Engineer: The target is a DUF4358 domain-containing protein from Clostridium niameyense, possibly just one domain of it: MRTCRKSLLIVMLINIMFFTMGCSKNIDISVDKIESNIINNINVDNMKKGNQKSLRRLYGINPNDLEEFSLYTPKSNMDVEEMLILKVKNEERIDDIKEKIENRVDRQITNFDGYGIKQVGLLNNYEIKTKNKYIFFVVSDKSEEIKELFIKSINQ

The starting design is a 93-residue minibinder: SAPLSPEAEELIRELVEKLAAGLDPTAIIDKLEKRFGHTPRQKSASRRLRQFVKDGDGGSPALAQKALAGFVPPSQAESLKKFFQEVLNEALQ

Where do they meet?

Analyst: Binder helix 3, the following loop and helix 4 lie against a largely acidic target helix, including D95, E99, E102 and D106, and the stretch from Y126 to T130, mostly strand. Every structure and outcome here is a model's prediction, not an assay measurement.

Engineer: The first trial puts D57S, S60W and A62Y into the binder. Gain, loss or no change?

Analyst: A large predicted loss. Loop residues D57 and S60 start with a salt bridge to target K131 and a hydrogen bond to target D95, while A62 has no steady partner. The variant has no reliable placement, and the blame can't be divided.

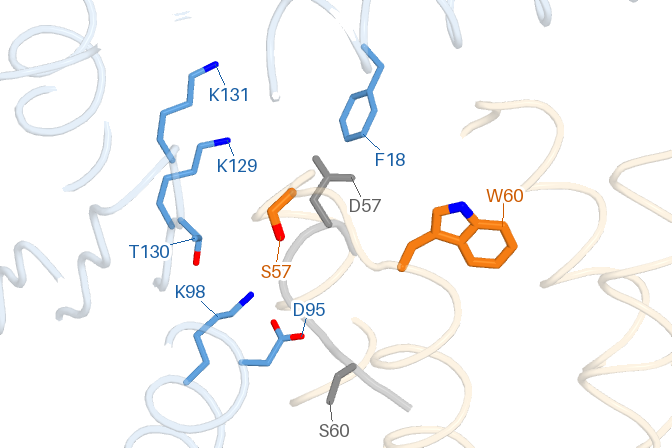
D57S and S60W near target D95, K98 and K131, with old side chains gray, new ones orange and target residues blue. Each close-up shows one of several predicted models, with close polar atoms joined by dashes; only those that persist from model to model count as bonds in the text.

Engineer: How does S44L with R48K and K66I stack up against the best design so far?

Analyst: Far behind in the predictions. S44 and R48 bond to target D106, R48 also meets E102 and N103, and K66 pairs with E99. Leucine and isoleucine can't supply such polar contacts, which may be why no convincing complex forms.

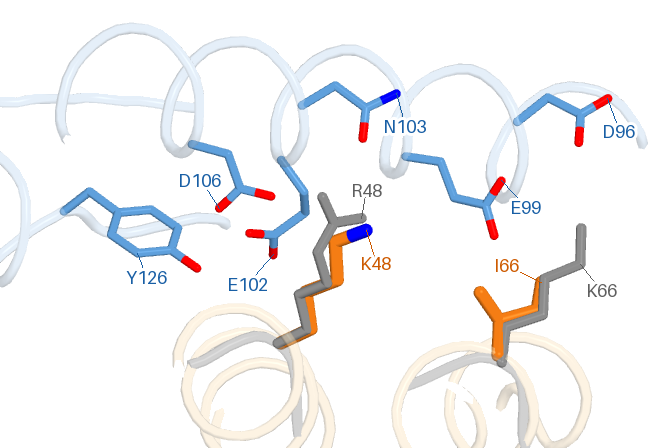
R48K and K66I overlaid on the earlier pose, near target E99, E102 and D106.

Engineer: A21N, G58E and L63A together: help, hindrance or neither?

Analyst: A major hindrance, as modelled. A21 has no stable target contact, but G58's backbone hydrogen-bonds to target K98, and L63 rests against D95 and K98. The variant's position is uncertain, leaving no single culprit.

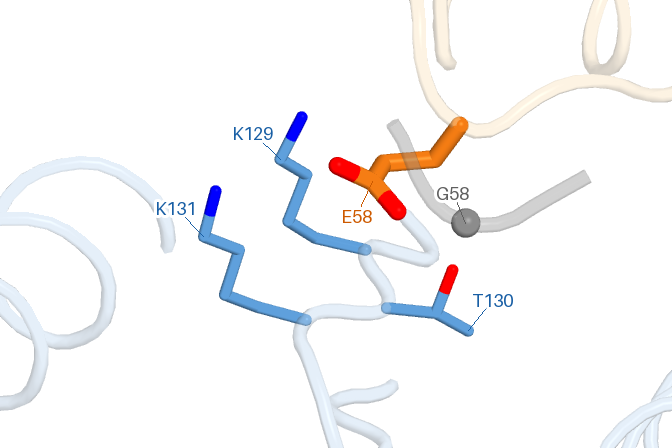
G58E beside target K129, T130 and K131.

Engineer: Where does the R47F, D55M and S60F variant stand?

Analyst: Far below the best design so far, by prediction, with no dependable pose. Hydrophobic side chains replace R47's salt bridge to target D106, D55's to K98, and S60's hydrogen bond to D95. They probably suit this charged surface poorly.

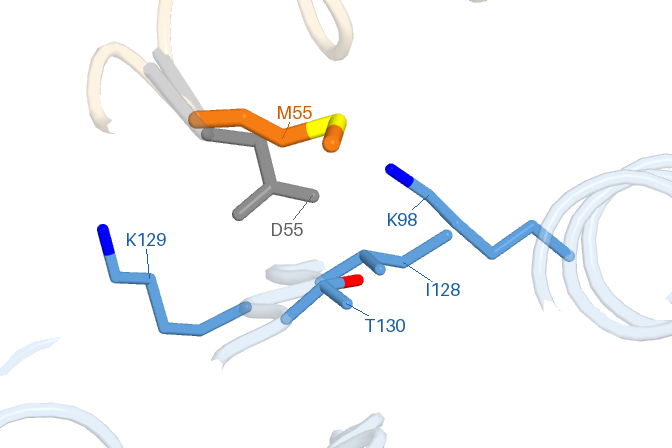
D55M overlaid on the earlier pose, near target K98, K129 and T130.

Engineer: Tell me whether D57N, G58W and A62N leave binding better or worse.

Analyst: Much worse, the model predicts. The binder shifts, N57 hydrogen-bonds to target T130 in place of the K131 salt bridge, and W58 loses glycine's bond to K98. N62 finds no lasting partner. We keep the starting design.

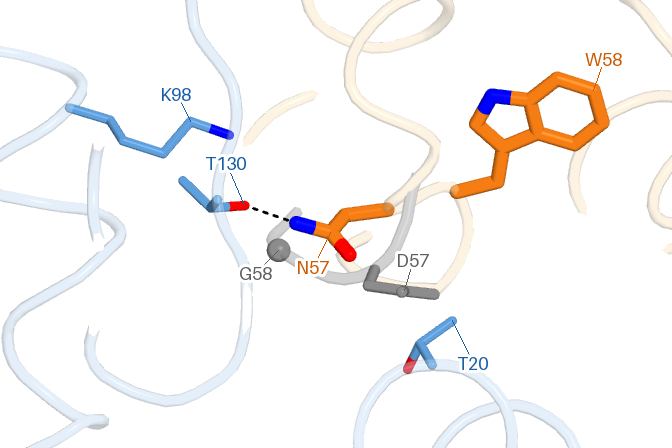
D57N and G58W near target K98 and T130, with the old binder overlaid on the new pose.

Engineer: Does E14R strengthen binding?

Analyst: Yes, predicted binding improves, and this becomes the best design so far. Position 14, in helix 1, holds no steady target contact either way. The pose shifts and binder D57 gains a salt bridge to target K129, so the benefit seems indirect.

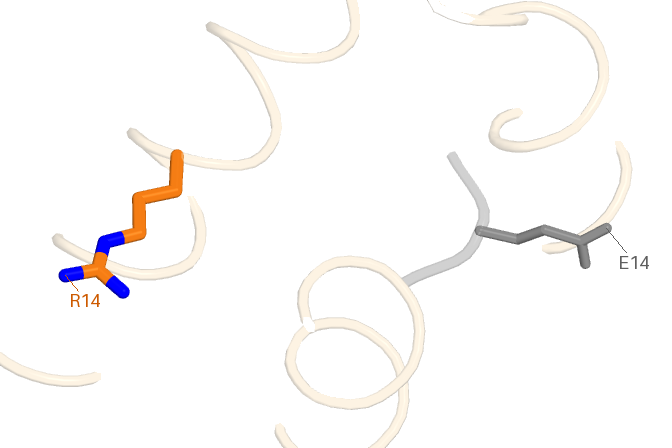
E14R, with the old binder overlaid on the new pose and no target residue close enough to draw.

Engineer: Gain, loss or no change from L63E?

Analyst: A large computed loss, with no credible pose. L63, in helix 4, now lies against target D95, K98 and E99. Glutamate presumably gives up that packing and brings negative charge close to the acids.

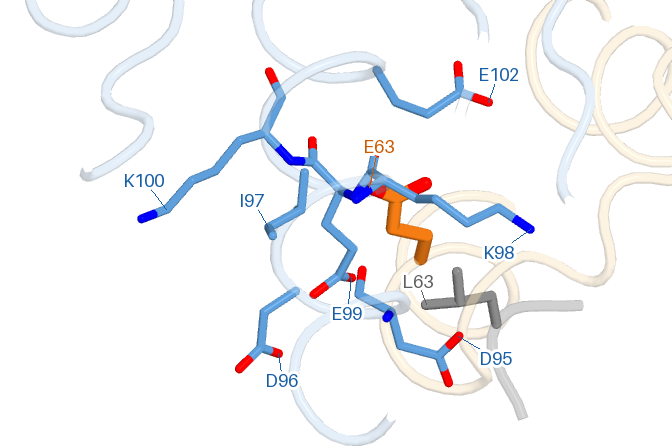
L63E overlaid on the earlier pose, near target D95, K98 and E99.

Engineer: How does G58S compare with the best design so far?

Analyst: It is predicted to trail badly. Serine bonds to the backbone of target T130 instead of glycine's partner, K98. The binder moves: Q51 gains contact with target I128 but loses its bond to Y126, and D55 loses some hold on K129 and T130. Even a small side chain seems to disturb this loop.

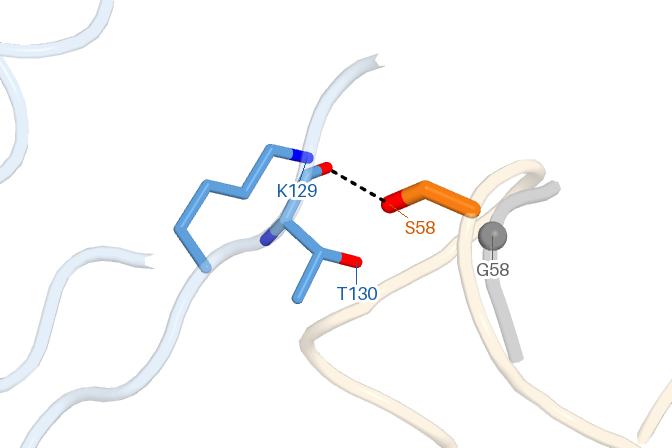
G58S near target K129 and T130, with the old binder overlaid on the new pose.

Engineer: What's your verdict on K54Q?

Analyst: A serious hindrance to predicted binding. K54, in helix 3, forms a salt bridge with E127 on the target strand. Glutamine is polar but neutral, and the missing charge may explain why the model can't place this variant.

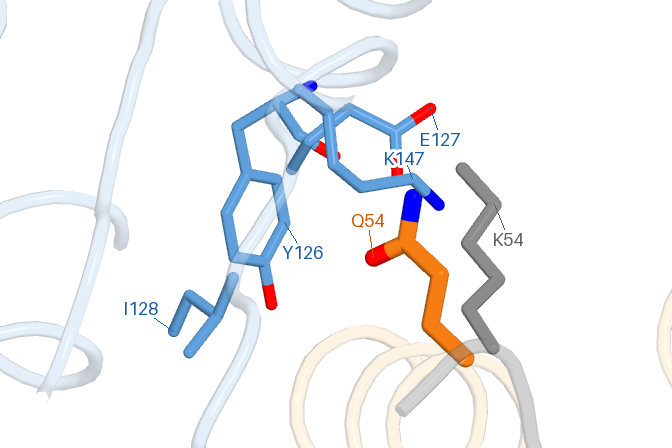
K54Q overlaid on the earlier pose, near target Y126 and E127.

Engineer: Where does P25A stand against the best design so far?

Analyst: Ahead, as predicted, so it carries forward alongside E14R. Neither residue at this helix 2 position steadily touches the target. Binder D57 actually loses its salt bridges to target K129 and K131, and L63 its contact with K98. The contacts don't explain the gain.

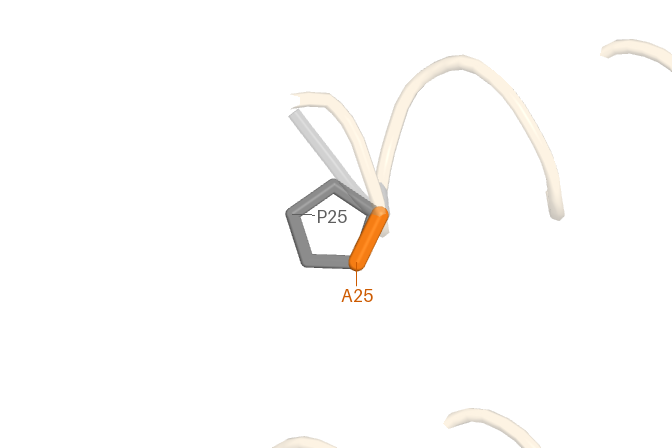
P25A, with no target residue close enough to draw.

Engineer: Is binding better or worse with K31E, K34E and P40F?

Analyst: Better, in the model, and all three are kept. Positions 31 and 34, in helix 2, have no steady target contacts before or after. In helix 3, F40 settles against target D106 and I109, where proline had no lasting contact. Covering hydrophobic I109 plausibly helps, but no variant separates that from the charge reversals.

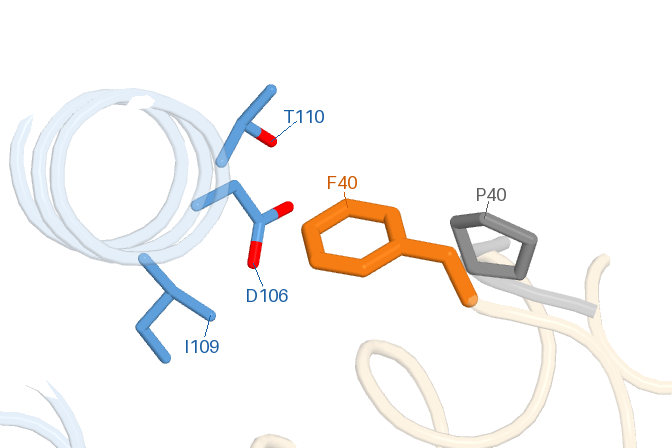
P40F beside target D106, I109 and T110.

Engineer: Does Q51Y tighten binding?

Analyst: No, predicted binding is much weaker. Q51, in helix 3, leans on target Y126 and hydrogen-bonds to the backbone of Y126 and I128. Tyrosine touches both residues but makes neither bond, suggesting that packing can't replace the amide's grip.

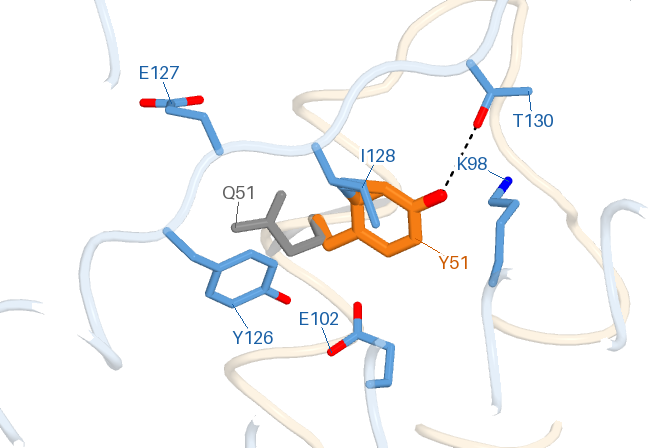
Q51Y beside target Y126, E127 and I128.

Engineer: Is R47V a gain, a loss or no change?

Analyst: A heavy predicted loss, without a trustworthy pose. Arginine pairs with target D106 while lying along I109 and Y126. Short, uncharged valine probably can't do both jobs.

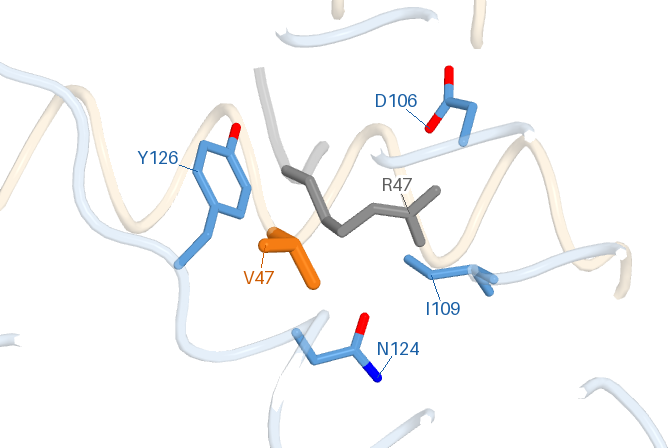
R47V overlaid on the earlier pose, near target D106, I109 and Y126.

Engineer: How does D55S stack up?

Analyst: Far behind the best design so far, computationally. D55, in helix 3, forms a salt bridge with target K98 and hydrogen-bonds to K129 and T130. Serine only grazes K129, while binder Q51 loses its bond to target I128 and L63 its contact with E99. The aspartate apparently steadies the wider interface.

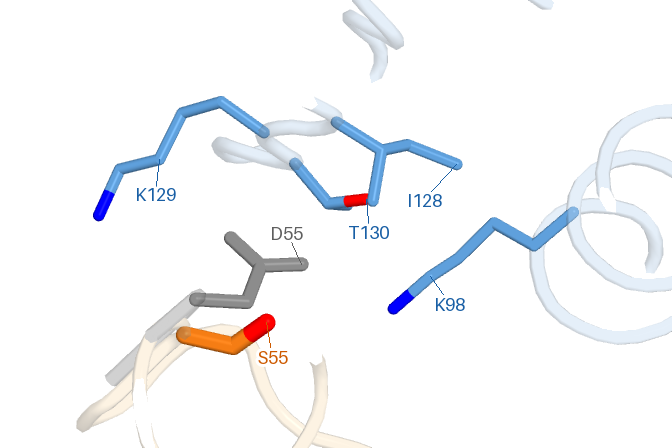
D55S near target K98, K129 and T130.

Engineer: Does G58R help, hinder or do neither?

Analyst: It greatly hinders modelled binding. Arginine loses the K98 bond and sits near the target's positive K131. Binder D55 lets go of target K129, and F40 of I109. Repulsion may contribute, but neutral serine also fares badly, so glycine's compactness or flexibility is the likelier requirement.

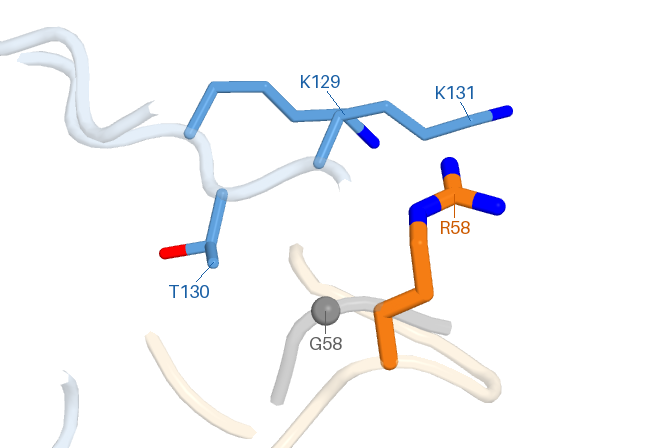
G58R beside target K129, T130 and K131.

Engineer: Where do F40Y, Q51L and A62G together leave the design?

Analyst: Far below the best design so far, with no clear predicted pose. F40 covers target D106 and I109, A62 just brushes D95, and leucine can't make Q51's bonds to the target backbone. That echoes Q51Y, though any of these substitutions could contribute.

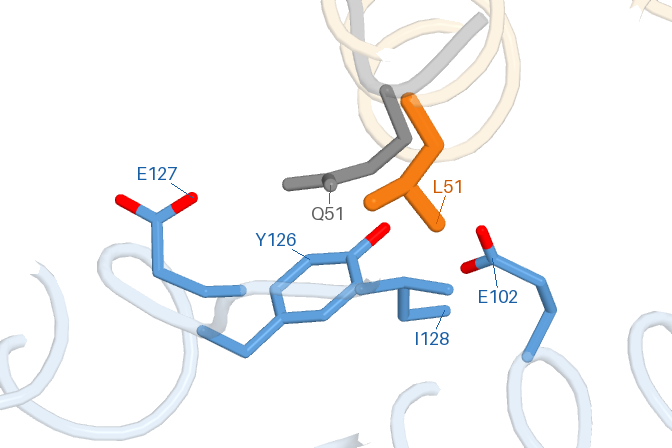
Q51L overlaid on the earlier pose, near target Y126 and I128.

Engineer: Better or worse with F40A, R47Q and A62T?

Analyst: Far worse by prediction, and the binder's placement is unresolved. Alanine removes the ring against target I109, glutamine removes the charge facing D106, and threonine adds bulk near D95. This fits R47V without isolating a cause.

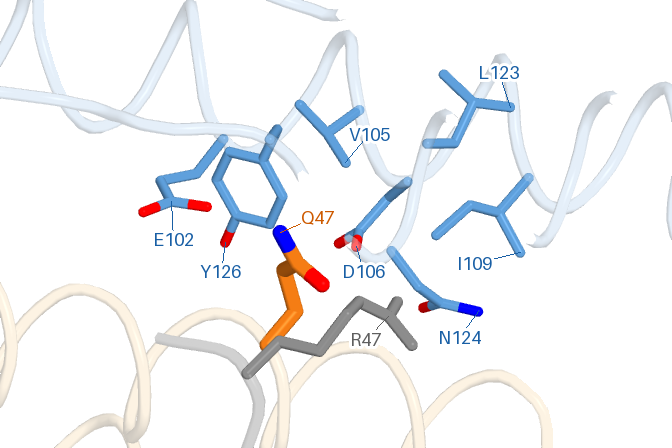
R47Q overlaid on the earlier pose, near target D106, I109 and Y126.

Engineer: Does K54H make binding stronger?

Analyst: No, it is expected to be much weaker, with no reliable pose. Histidine is shorter than lysine and mostly neutral. As with glutamine, losing the salt bridge to target E127 is the likely reason.

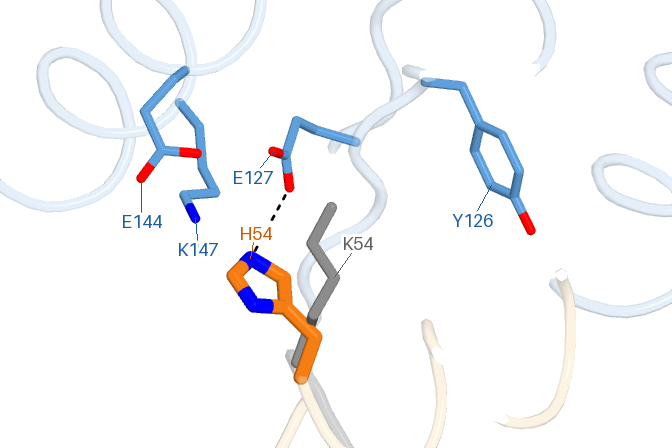
K54H near target Y126 and E127.

Engineer: Which design is best overall?

Analyst: The one carrying E14R, P25A, K31E, K34E and P40F, predicted to bind far better than the start, with a confidently modelled interface: SAPLSPEAEELIRRLVEKLAAGLDATAIIDELEERFGHTFRQKSASRRLRQFVKDGDGGSPALAQKALAGFVPPSQAESLKKFFQEVLNEALQ

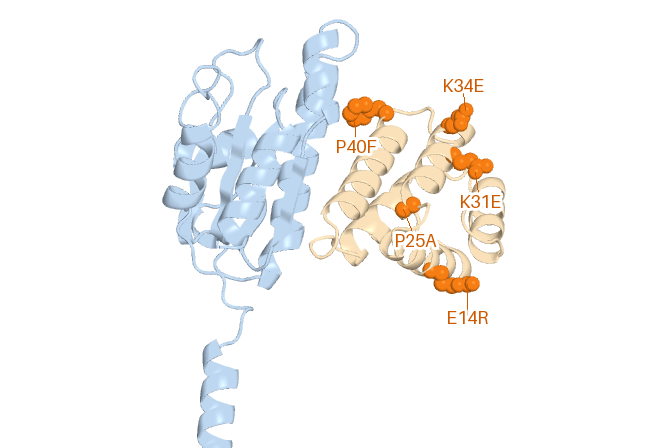
The final complex, target pale blue and binder pale orange, with side chains that differ from the start as orange spheres.

Engineer: What does this target want from a binder?

Analyst: The predictions favor a precisely matched polar face on helix 3: long, positive R47 and K54 for target D106 and E127, the Q51 amide for the backbone of Y126 and I128, and acidic D55 for K98, K129 and T130. They also favor glycine at binder position 58 and hydrophobic leucine at 63.

Binder S44, R48, S60 and K66 add polar contacts with the target's acidic helix, and F40 adds an aromatic ring against I109, though none is tested alone. The predictions argue against neutralizing the charged anchors on helix 3, replacing Q51 with bulk, adding a side chain at 58 or putting an acid at 63. The predicted gains all leave those residues intact and change positions outside the interface or at its edge.